# A nanobody against RsfS

The target is the ribosomal silencing factor RsfS from Ichthyocystis.

Target sequence: MDDLLHQLIINTLETHKAQDVVFLDTSSFSTIFDSMIVASVGNPRHVQALGRYLVEALRKDKYQIVGVEGEGDGNWILIDAGVTIIHIMLTEVREYYAIEELWNKSPGSSRK

Starting nanobody, numbered sequentially along the chain: EVQLVESGGGLVQAGGSLRLSCVASGISLNYFYMAWYRQPPGNERDWVATIFAFQTEYADSVKGRFTVSRDNAKNTLYLQMNSLEPEDTATYYCWDQRNDIWGQGTLVTVSS

Predicted starting complex, target first:
């Protein structure tokens, strides 16, 4: 686990008024990434702004950004930072998809 | 209703190529964990490849020969299979983690 990376992400989100920031240790469910951070905000412009601030913060500290999904519509931005996946979502979108619950049920646990 | 439909299977000679498709309806693929599995005749279902966010992972037996990709505009998952071997003969399934659903499968037969 990269504690400095997680701290940068969480501090950036909180500084820019993200709500209900949640950290999930996903290292037992996947070999591709170790952690997931989920946050919500109340309007689409705030989603977009938070995405830009986080990308800028990650680049400034020279962390990897593998890709970014959803930049343009302000509903749900996914930032793939390699070992950590970040979700920035409108509150109602987060409630609808309830993505945190998916990672309580390991992807490997439903296979065989 | 959520559905996954695989296609693109068929009979191919060893060394050949096939591209499988998995078209999703009732769900959006772009933010979710998806995988390809295969079931050889008379055997259990084996994991083949995973895609999540901007990252992919492959079973050792297919690394360098198979490529998974996603087209979010068409809501379609692909499996490009190159350098096919008789041991790749199987029914291929796509799997959606969020809903824990499988497609009907598409049969790939590789003849020597």
């Amino acid at each position: 686990m990269d504690d400095l990376l997680h701290q940068l992400i969480i501090n950036t989100l909180e500084t820019h008024k993200a709500q209900d920031v949640v950290f999930l240790d996903t290292s037992s469910f996947s070999t591709i990434f170790d952690s997931m951070i989920v946050a919500s905000v109340g309007n689409p412009r705030h989603v977009q702004a938070l995405g830009r601030y986080l990308v800028e913060a990650l680049r400034k500290d020279k962390y990897q950004i593998v890709g970014v999904e959803g930049e343009g519509d302000g509903n749900w931005i996914l930032i793939d930072a390699g070992v950590t996946i970040i979700h920035i979502m409108l509150t109602e979108v987060r409630e609808y998809y309830a993505i945190e619950e998916l990672w309580n049920k390991s992807p490997g646990s439903s296979r065989k | 209703e959520v559905q996954l439909v695989e296609s693109g299977g068929g009979l191919v000679q060893a060394g050949g190529s096939l591209r499988l498709s998995c078209v999703a309806s009732g769900i959006s693929l772009n933010y979710f964990y998806m995988a390809w599995y295969r079931q050889p005749p008379g055997n259990e279902r084996d994991w083949v490849a995973t895609i999540f966010a901007f990252q992919t992972e492959y079973a050792d037996s297919v690394k360098g020969r198979f490529t998974v990709s996603r087209d979010n505009a068409k809501n379609t998952l692909y499996l490009q299979m190159n350098s096919l071997e008789p041991e790749d003969t199987a029914t291929y399934y796509c799997w959606d983690q969020r809903n824990d659903i499988w497609g009907q499968g598409t049969l790939v037969t590789v003849s020597s």

All structures and binding outcomes here are computed, not measured, and may be mistaken.

## CDR2 and the adjoining CDR1

Problem 1. Binder Q55 touches target I32 and hydrogen-bonds to target D80 and the G82 backbone. What would you anticipate from Q55F?

Solution. A steep decline in predicted binding, and the starting design remains the incumbent. No reliable complex emerges, but phenylalanine cannot make glutamine's hydrogen bonds, which probably matters beside a charged aspartate.

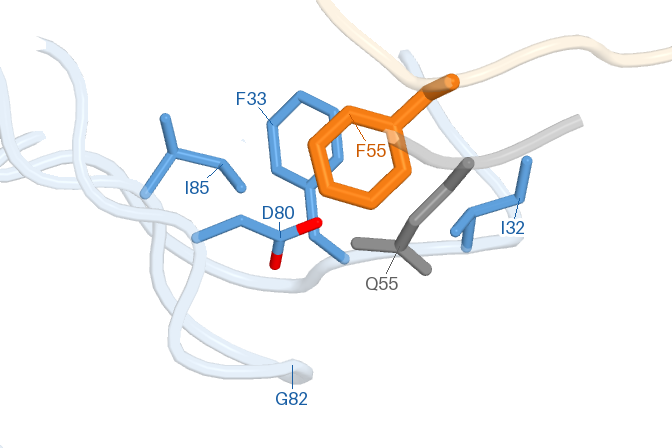
Q55F near target I32, D80 and G82, with the old side chain gray, the new one orange and target residues blue. Here and below, any dashes link polar atoms that lie close in one sampled model; the text goes by what most predictions agree on, which may be fewer bonds.

Problem 2. Binder Y33 rests against target W103. Does Y33N give the target a stronger predicted partner than the incumbent?

Solution. No, a far weaker one is predicted, and its placement on the target is uncertain. A short, polar asparagine is likely a poor substitute for a ring against tryptophan.

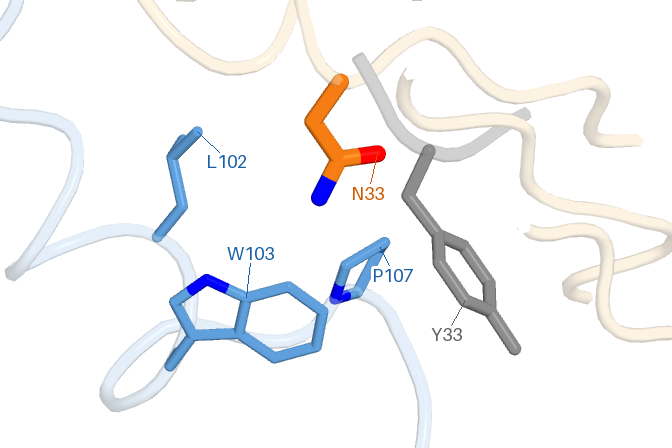
Y33N beside target L102, W103 and P107.

Problem 3. Binder A53 sits against target L78 and D80. Claim: the A53I variant is predicted to bind better than the incumbent. Agree or disagree?

Solution. Disagree; it is predicted to bind much worse. There is no dependable structure to inspect, but branched isoleucine may be too bulky for a spot so close to the target's strand.

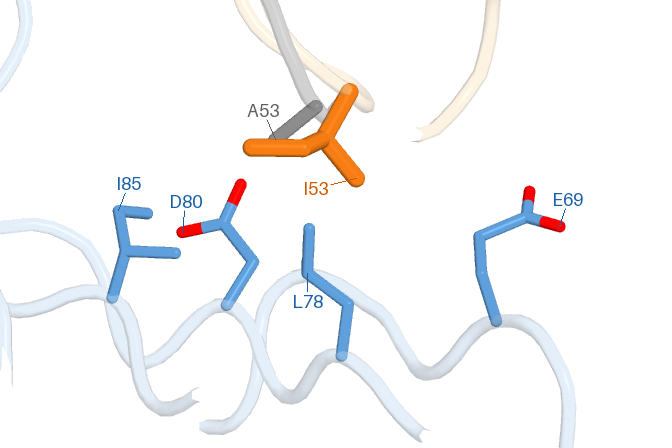
A53I with target L78, D80 and I85.

## The CDR2 aromatics and CDR3

Problem 4. Binder F54 lies along target V66 through E69, its backbone hydrogen-bonded to target D80. Binder R98 touches target Y97 and L102. Indicate whether F54K with R98L raises, lowers or preserves predicted binding.

Solution. The pair lowers predicted binding and is dropped. Binder K54 keeps target V66 and forms a salt bridge with E69, but loses the other contacts, including the D80 bond. Binder L98 keeps arginine's partners. The losses along the strand are a plausible cause, though neither mutation is tested alone.

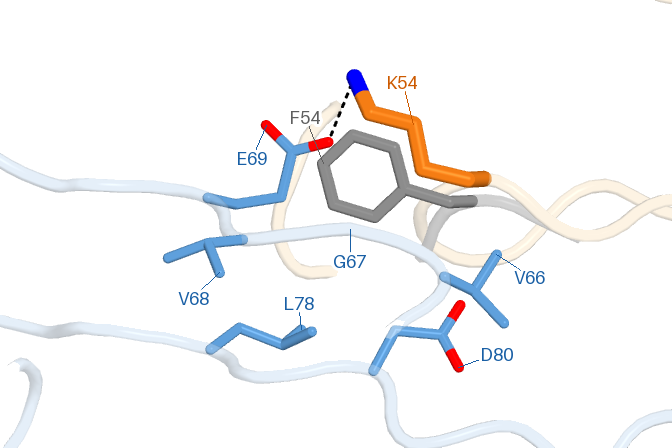
F54K against target V66 through E69 and D80.

Problem 5. Binder R98 leans on the helical target residues Y97 and L102. If you try R98F alone, what do you expect?

Solution. An improvement in modelled binding, so R98F joins the incumbent. The partners are unchanged, suggesting that an uncharged ring suits this greasy patch better than arginine does.

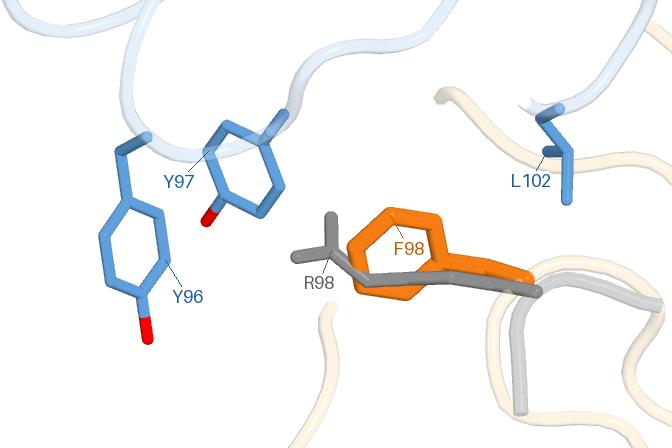
R98F beside target Y96, Y97 and L102.

Problem 6. Binder F52 nestles among target F33, M36, I85 and W103. Would F52V make a stronger predicted partner than the incumbent?

Solution. No, a weaker one is predicted, and the incumbent stands. Valine reaches only target I32 and F33. The binder shifts, its Y33 hydrogen-bonding to target H87 and its F98 meeting target I99, but these gains apparently do not repay the lost hydrophobic packing.

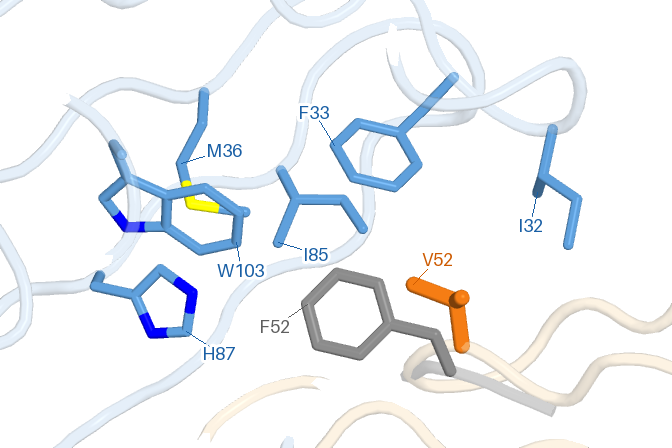
F52V among target I32, F33, M36, I85 and W103.

Problem 7. Binder F54 covers target V66 through E69 and D80. Claim: F54W improves on the incumbent's computed binding. Agree or disagree?

Solution. Disagree; computed binding is far worse. Tryptophan keeps the old contacts and adds target L78, while binder A53 loses its hold on that leucine. The larger ring may crowd its neighbour out, so an added contact need not be a gain.

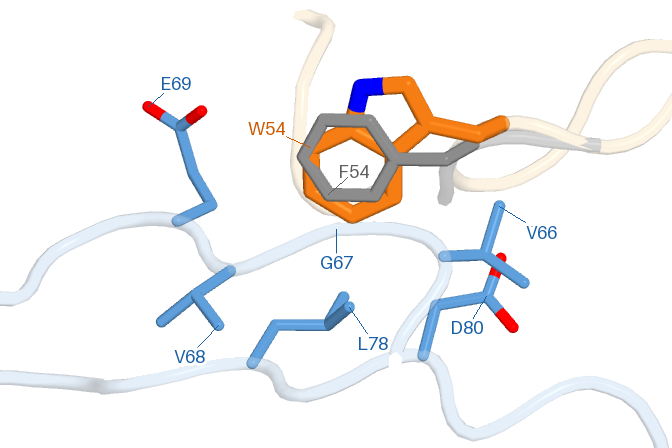
F54W with target V66 through E69, L78 and D80.

Problem 8. Binder F52 meets target F33, M36, I85 and W103, while binder F54 follows the target's V66 to E69 strand. Does F52I with F54Y raise, lower or preserve predicted binding?

Solution. It lowers predicted binding sharply, and neither mutation is kept. Binder I52 touches only target I32 and F33. Binder Y54 adds hydrogen bonds to target E69 and the V68 backbone but leaves V66. Elsewhere, binder Y33 gains target F33 and binder F98 gains target I99, while binder Q97 loses target W103. New polar bonds may not offset lost packing, but the blame cannot be assigned to either mutation.

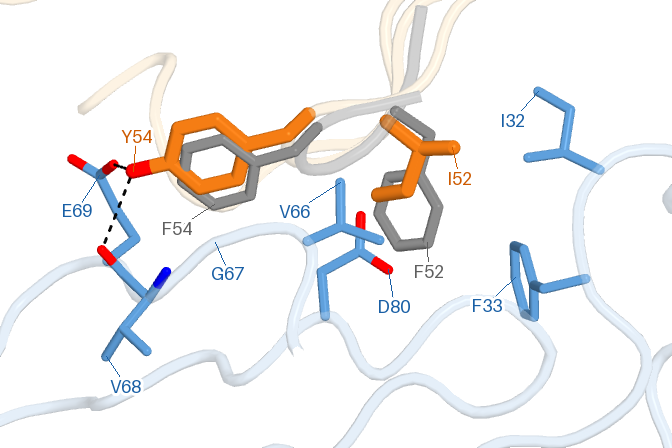
F52I and F54Y with target I32, F33 and V66 through E69.

## The loops around target W76, Y97 and W103

Problem 9. Binder S28, in CDR1, has no lasting contact with the target, and binder F52 touches target F33, M36, I85 and W103. What would you anticipate from S28P with F52V?

Solution. A predicted improvement, and both mutations join R98F in the incumbent. Binder P28 settles against target W76 and Y97, while binder V52 retains only target F33, which binder Y33 now touches too. Binder F98 moves from target Y97 and L102 to I99 and W103. Since F52V alone is unfavorable, the gain appears to depend on proline, which may both cover the aromatic rings and stiffen the loop.

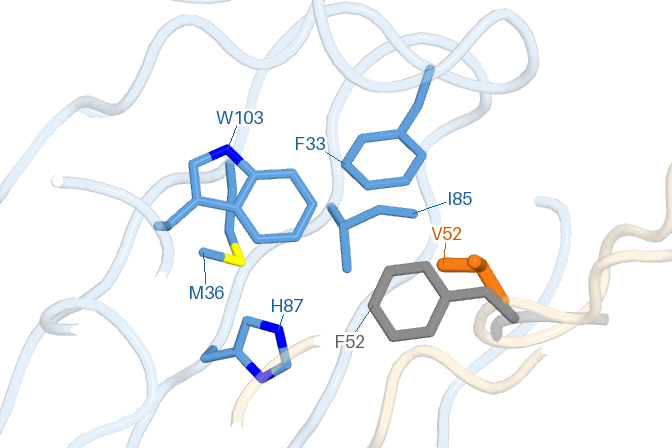
F52V near target F33, M36, I85 and W103.

Problem 10. Binder Q97, in CDR3, lies against target W103. Does Q97G offer the target a stronger predicted partner?

Solution. Yes, a stronger one is predicted, and Q97G is carried forward. The binder's backbone now hydrogen-bonds to target W103. Removing the side chain probably gives it the room or flexibility to approach.

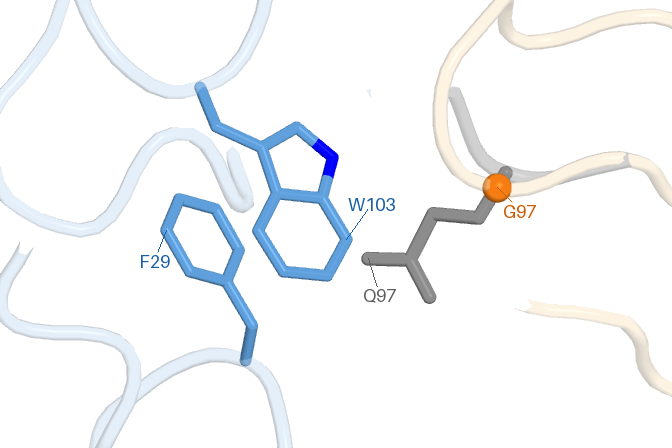
Q97G beside target F29 and W103.

Problem 11. Binder Y31 touches target E69, W76 and L78 and hydrogen-bonds to the W76 backbone. Binder G97 bonds to target W103. Claim: Y31L with G97V is predicted to beat the incumbent. Agree or disagree?

Solution. Disagree; predicted binding is much worse. Binder L31 keeps the same neighbours without the hydrogen bond. Binder V97 loses its bond and only grazes target L102, and binder F32 parts from target I99. Losing the ring, filling glycine's space, or both could be responsible.

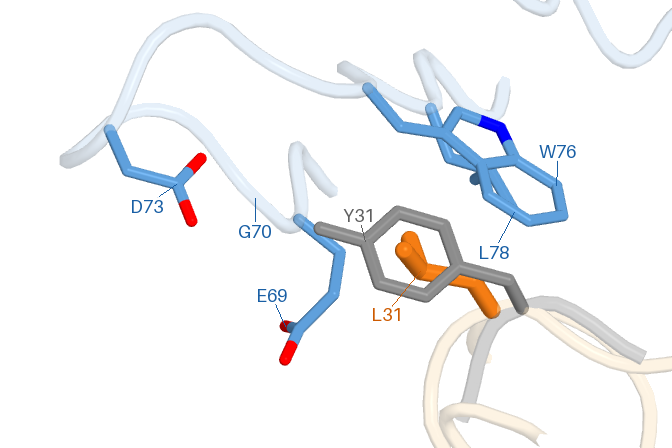
Y31L with target E69, W76 and L78.

Problem 12. Binder F54 spans target V66 through E69 and D80, and binder G97 bonds to target W103. Indicate whether F54H with G97Q raises, lowers or preserves modelled binding.

Solution. Modelled binding falls greatly, so the incumbent stays. Binder H54 hydrogen-bonds to target E69 but leaves V68, and binder Q97 trades the backbone bond for packing on target W103. Binder F32 loses target I99, binder Y33 exchanges target S30 for M36 and H87, and binder Q55 gains packing on target G82. Undoing the favorable glycine likely contributes, while histidine's share is unresolved.

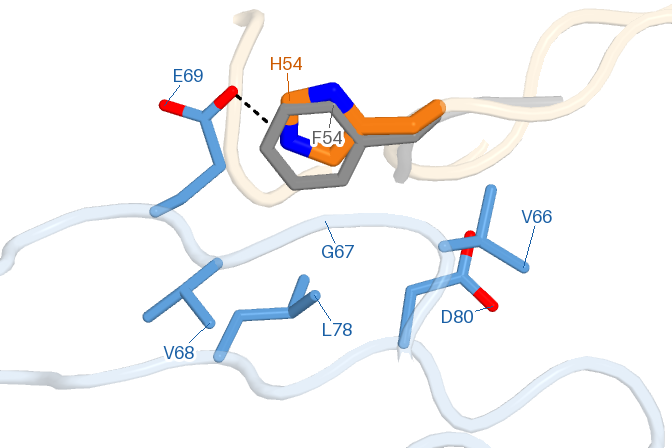
F54H along target V66 through E69 and D80.

Problem 13. Binder N99 only brushes target Y97 and L102. If you try N99Y, what do you expect?

Solution. Essentially no change in predicted binding, so asparagine stays. Tyrosine lies against target Y97 and hydrogen-bonds to its backbone, while binder V52 loses target I85. The gain and loss may cancel.

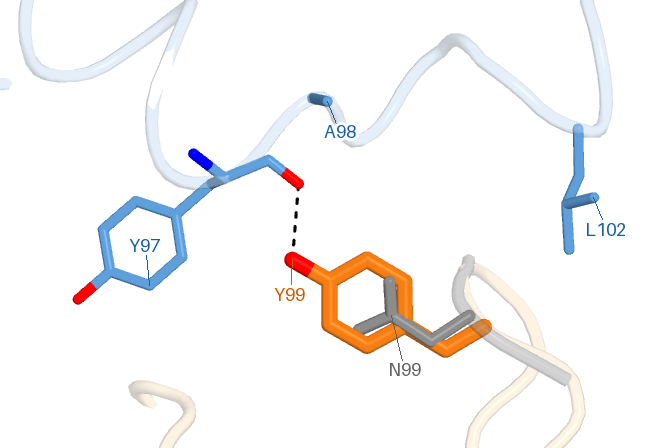
N99Y near target Y97, A98 and L102.

Problem 14. Binder P28 rests on target W76 and Y97. Does P28S yield a stronger predicted partner than the incumbent?

Solution. No, a far weaker one is predicted, and proline stays. Serine finds no stable partner, and a new contact between binder W95 and target R111 does not compensate. This single reversal supports the inference that proline's packing or rigidity matters.

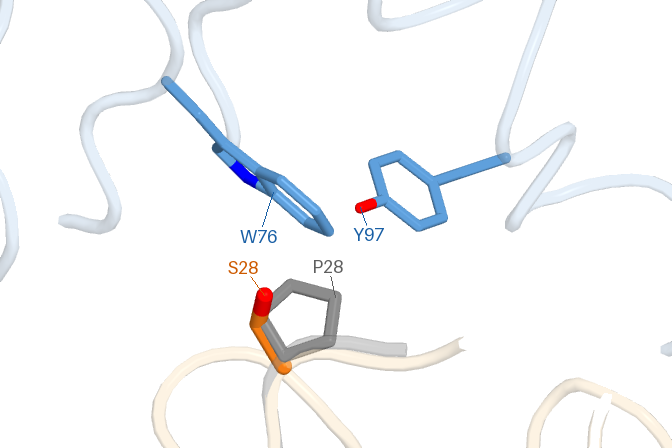
P28S beside target W76 and Y97.

Problem 15. Binder F98 now sits among target M36, I99 and W103. Claim: the F98Y variant is a better predicted binder than the incumbent. Agree or disagree?

Solution. Disagree; the prediction is about equal, and phenylalanine is retained. Tyrosine keeps the same partners, although binder V52 loses target I85. The ring seems to do the work, with little added by a hydroxyl.

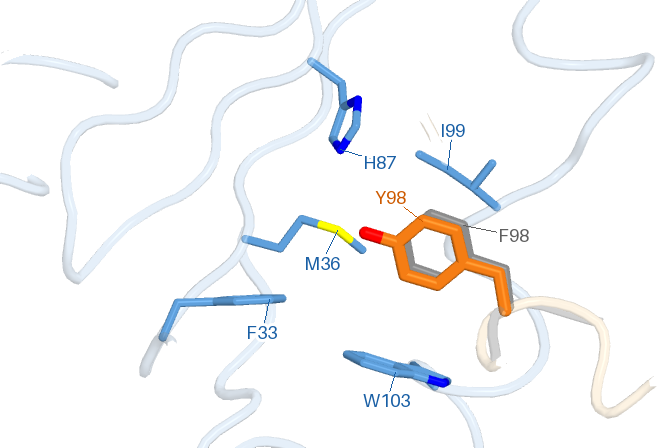
F98Y among target M36, I99 and W103.

Problem 16. Binder Y31 contacts target E69, W76 and L78, with a hydrogen bond to the W76 backbone. Does Y31F raise, lower or preserve computed binding?

Solution. It preserves computed binding, and the incumbent is unchanged. Phenylalanine keeps the packing without the hydrogen bond, so that bond looks dispensable. Its loss alone is therefore unlikely to explain the earlier result for Y31L with G97V.

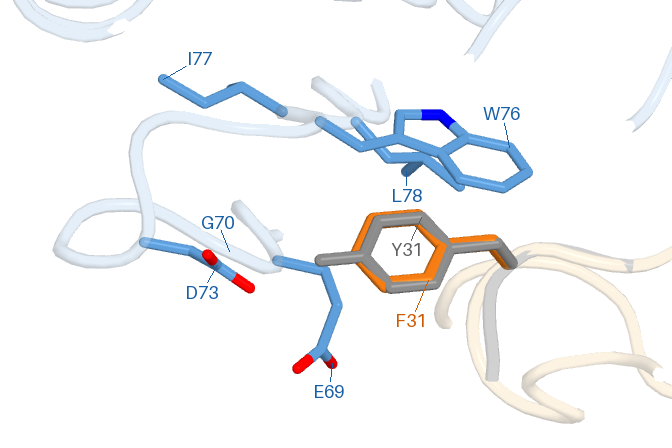
Y31F against target E69, W76 and L78.

## The whole interface

The best design carries S28P, F52V, Q97G and R98F. It is predicted to bind far better than the start, with a confidently modelled interface.

Final sequence: EVQLVESGGGLVQAGGSLRLSCVASGIPLNYFYMAWYRQPPGNERDWVATIVAFQTEYADSVKGRFTVSRDNAKNTLYLQMNSLEPEDTATYYCWDGFNDIWGQGTLVTVSS

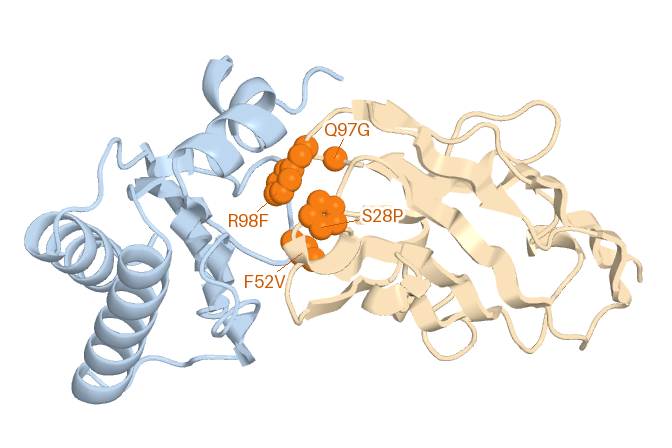
The final complex, with the target pale blue, the binder pale orange and the side chains that differ from the start as orange spheres.

In CDR1, the predictions favor proline at binder position 28, against target W76 and Y97. Either tyrosine or phenylalanine serves at binder position 31, over target W76 and L78, and tyrosine is strongly preferred to asparagine at binder position 33, beside target W103.

In CDR2, they favor a small alanine at binder position 53, phenylalanine at 54 along the target's V66 to E69 strand, and a hydrogen-bonding glutamine at 55 facing target D80 and G82. Binder V52 is tolerated alongside P28, but it has no demonstrated benefit of its own.

In CDR3, they favor glycine at binder position 97, whose backbone reaches target W103, and an aromatic ring at binder position 98, against target M36, I99 and W103.

The predictions argue against adding bulk at binder positions 53 and 54, replacing the polar side chain at 55 with a hydrophobic ring, or shrinking 52 on its own. Charged or more polar residues at 54 also fare poorly, though they appear only in paired mutations. An extra hydrogen bond or salt bridge is no assurance of better predicted binding when packing is lost along the way.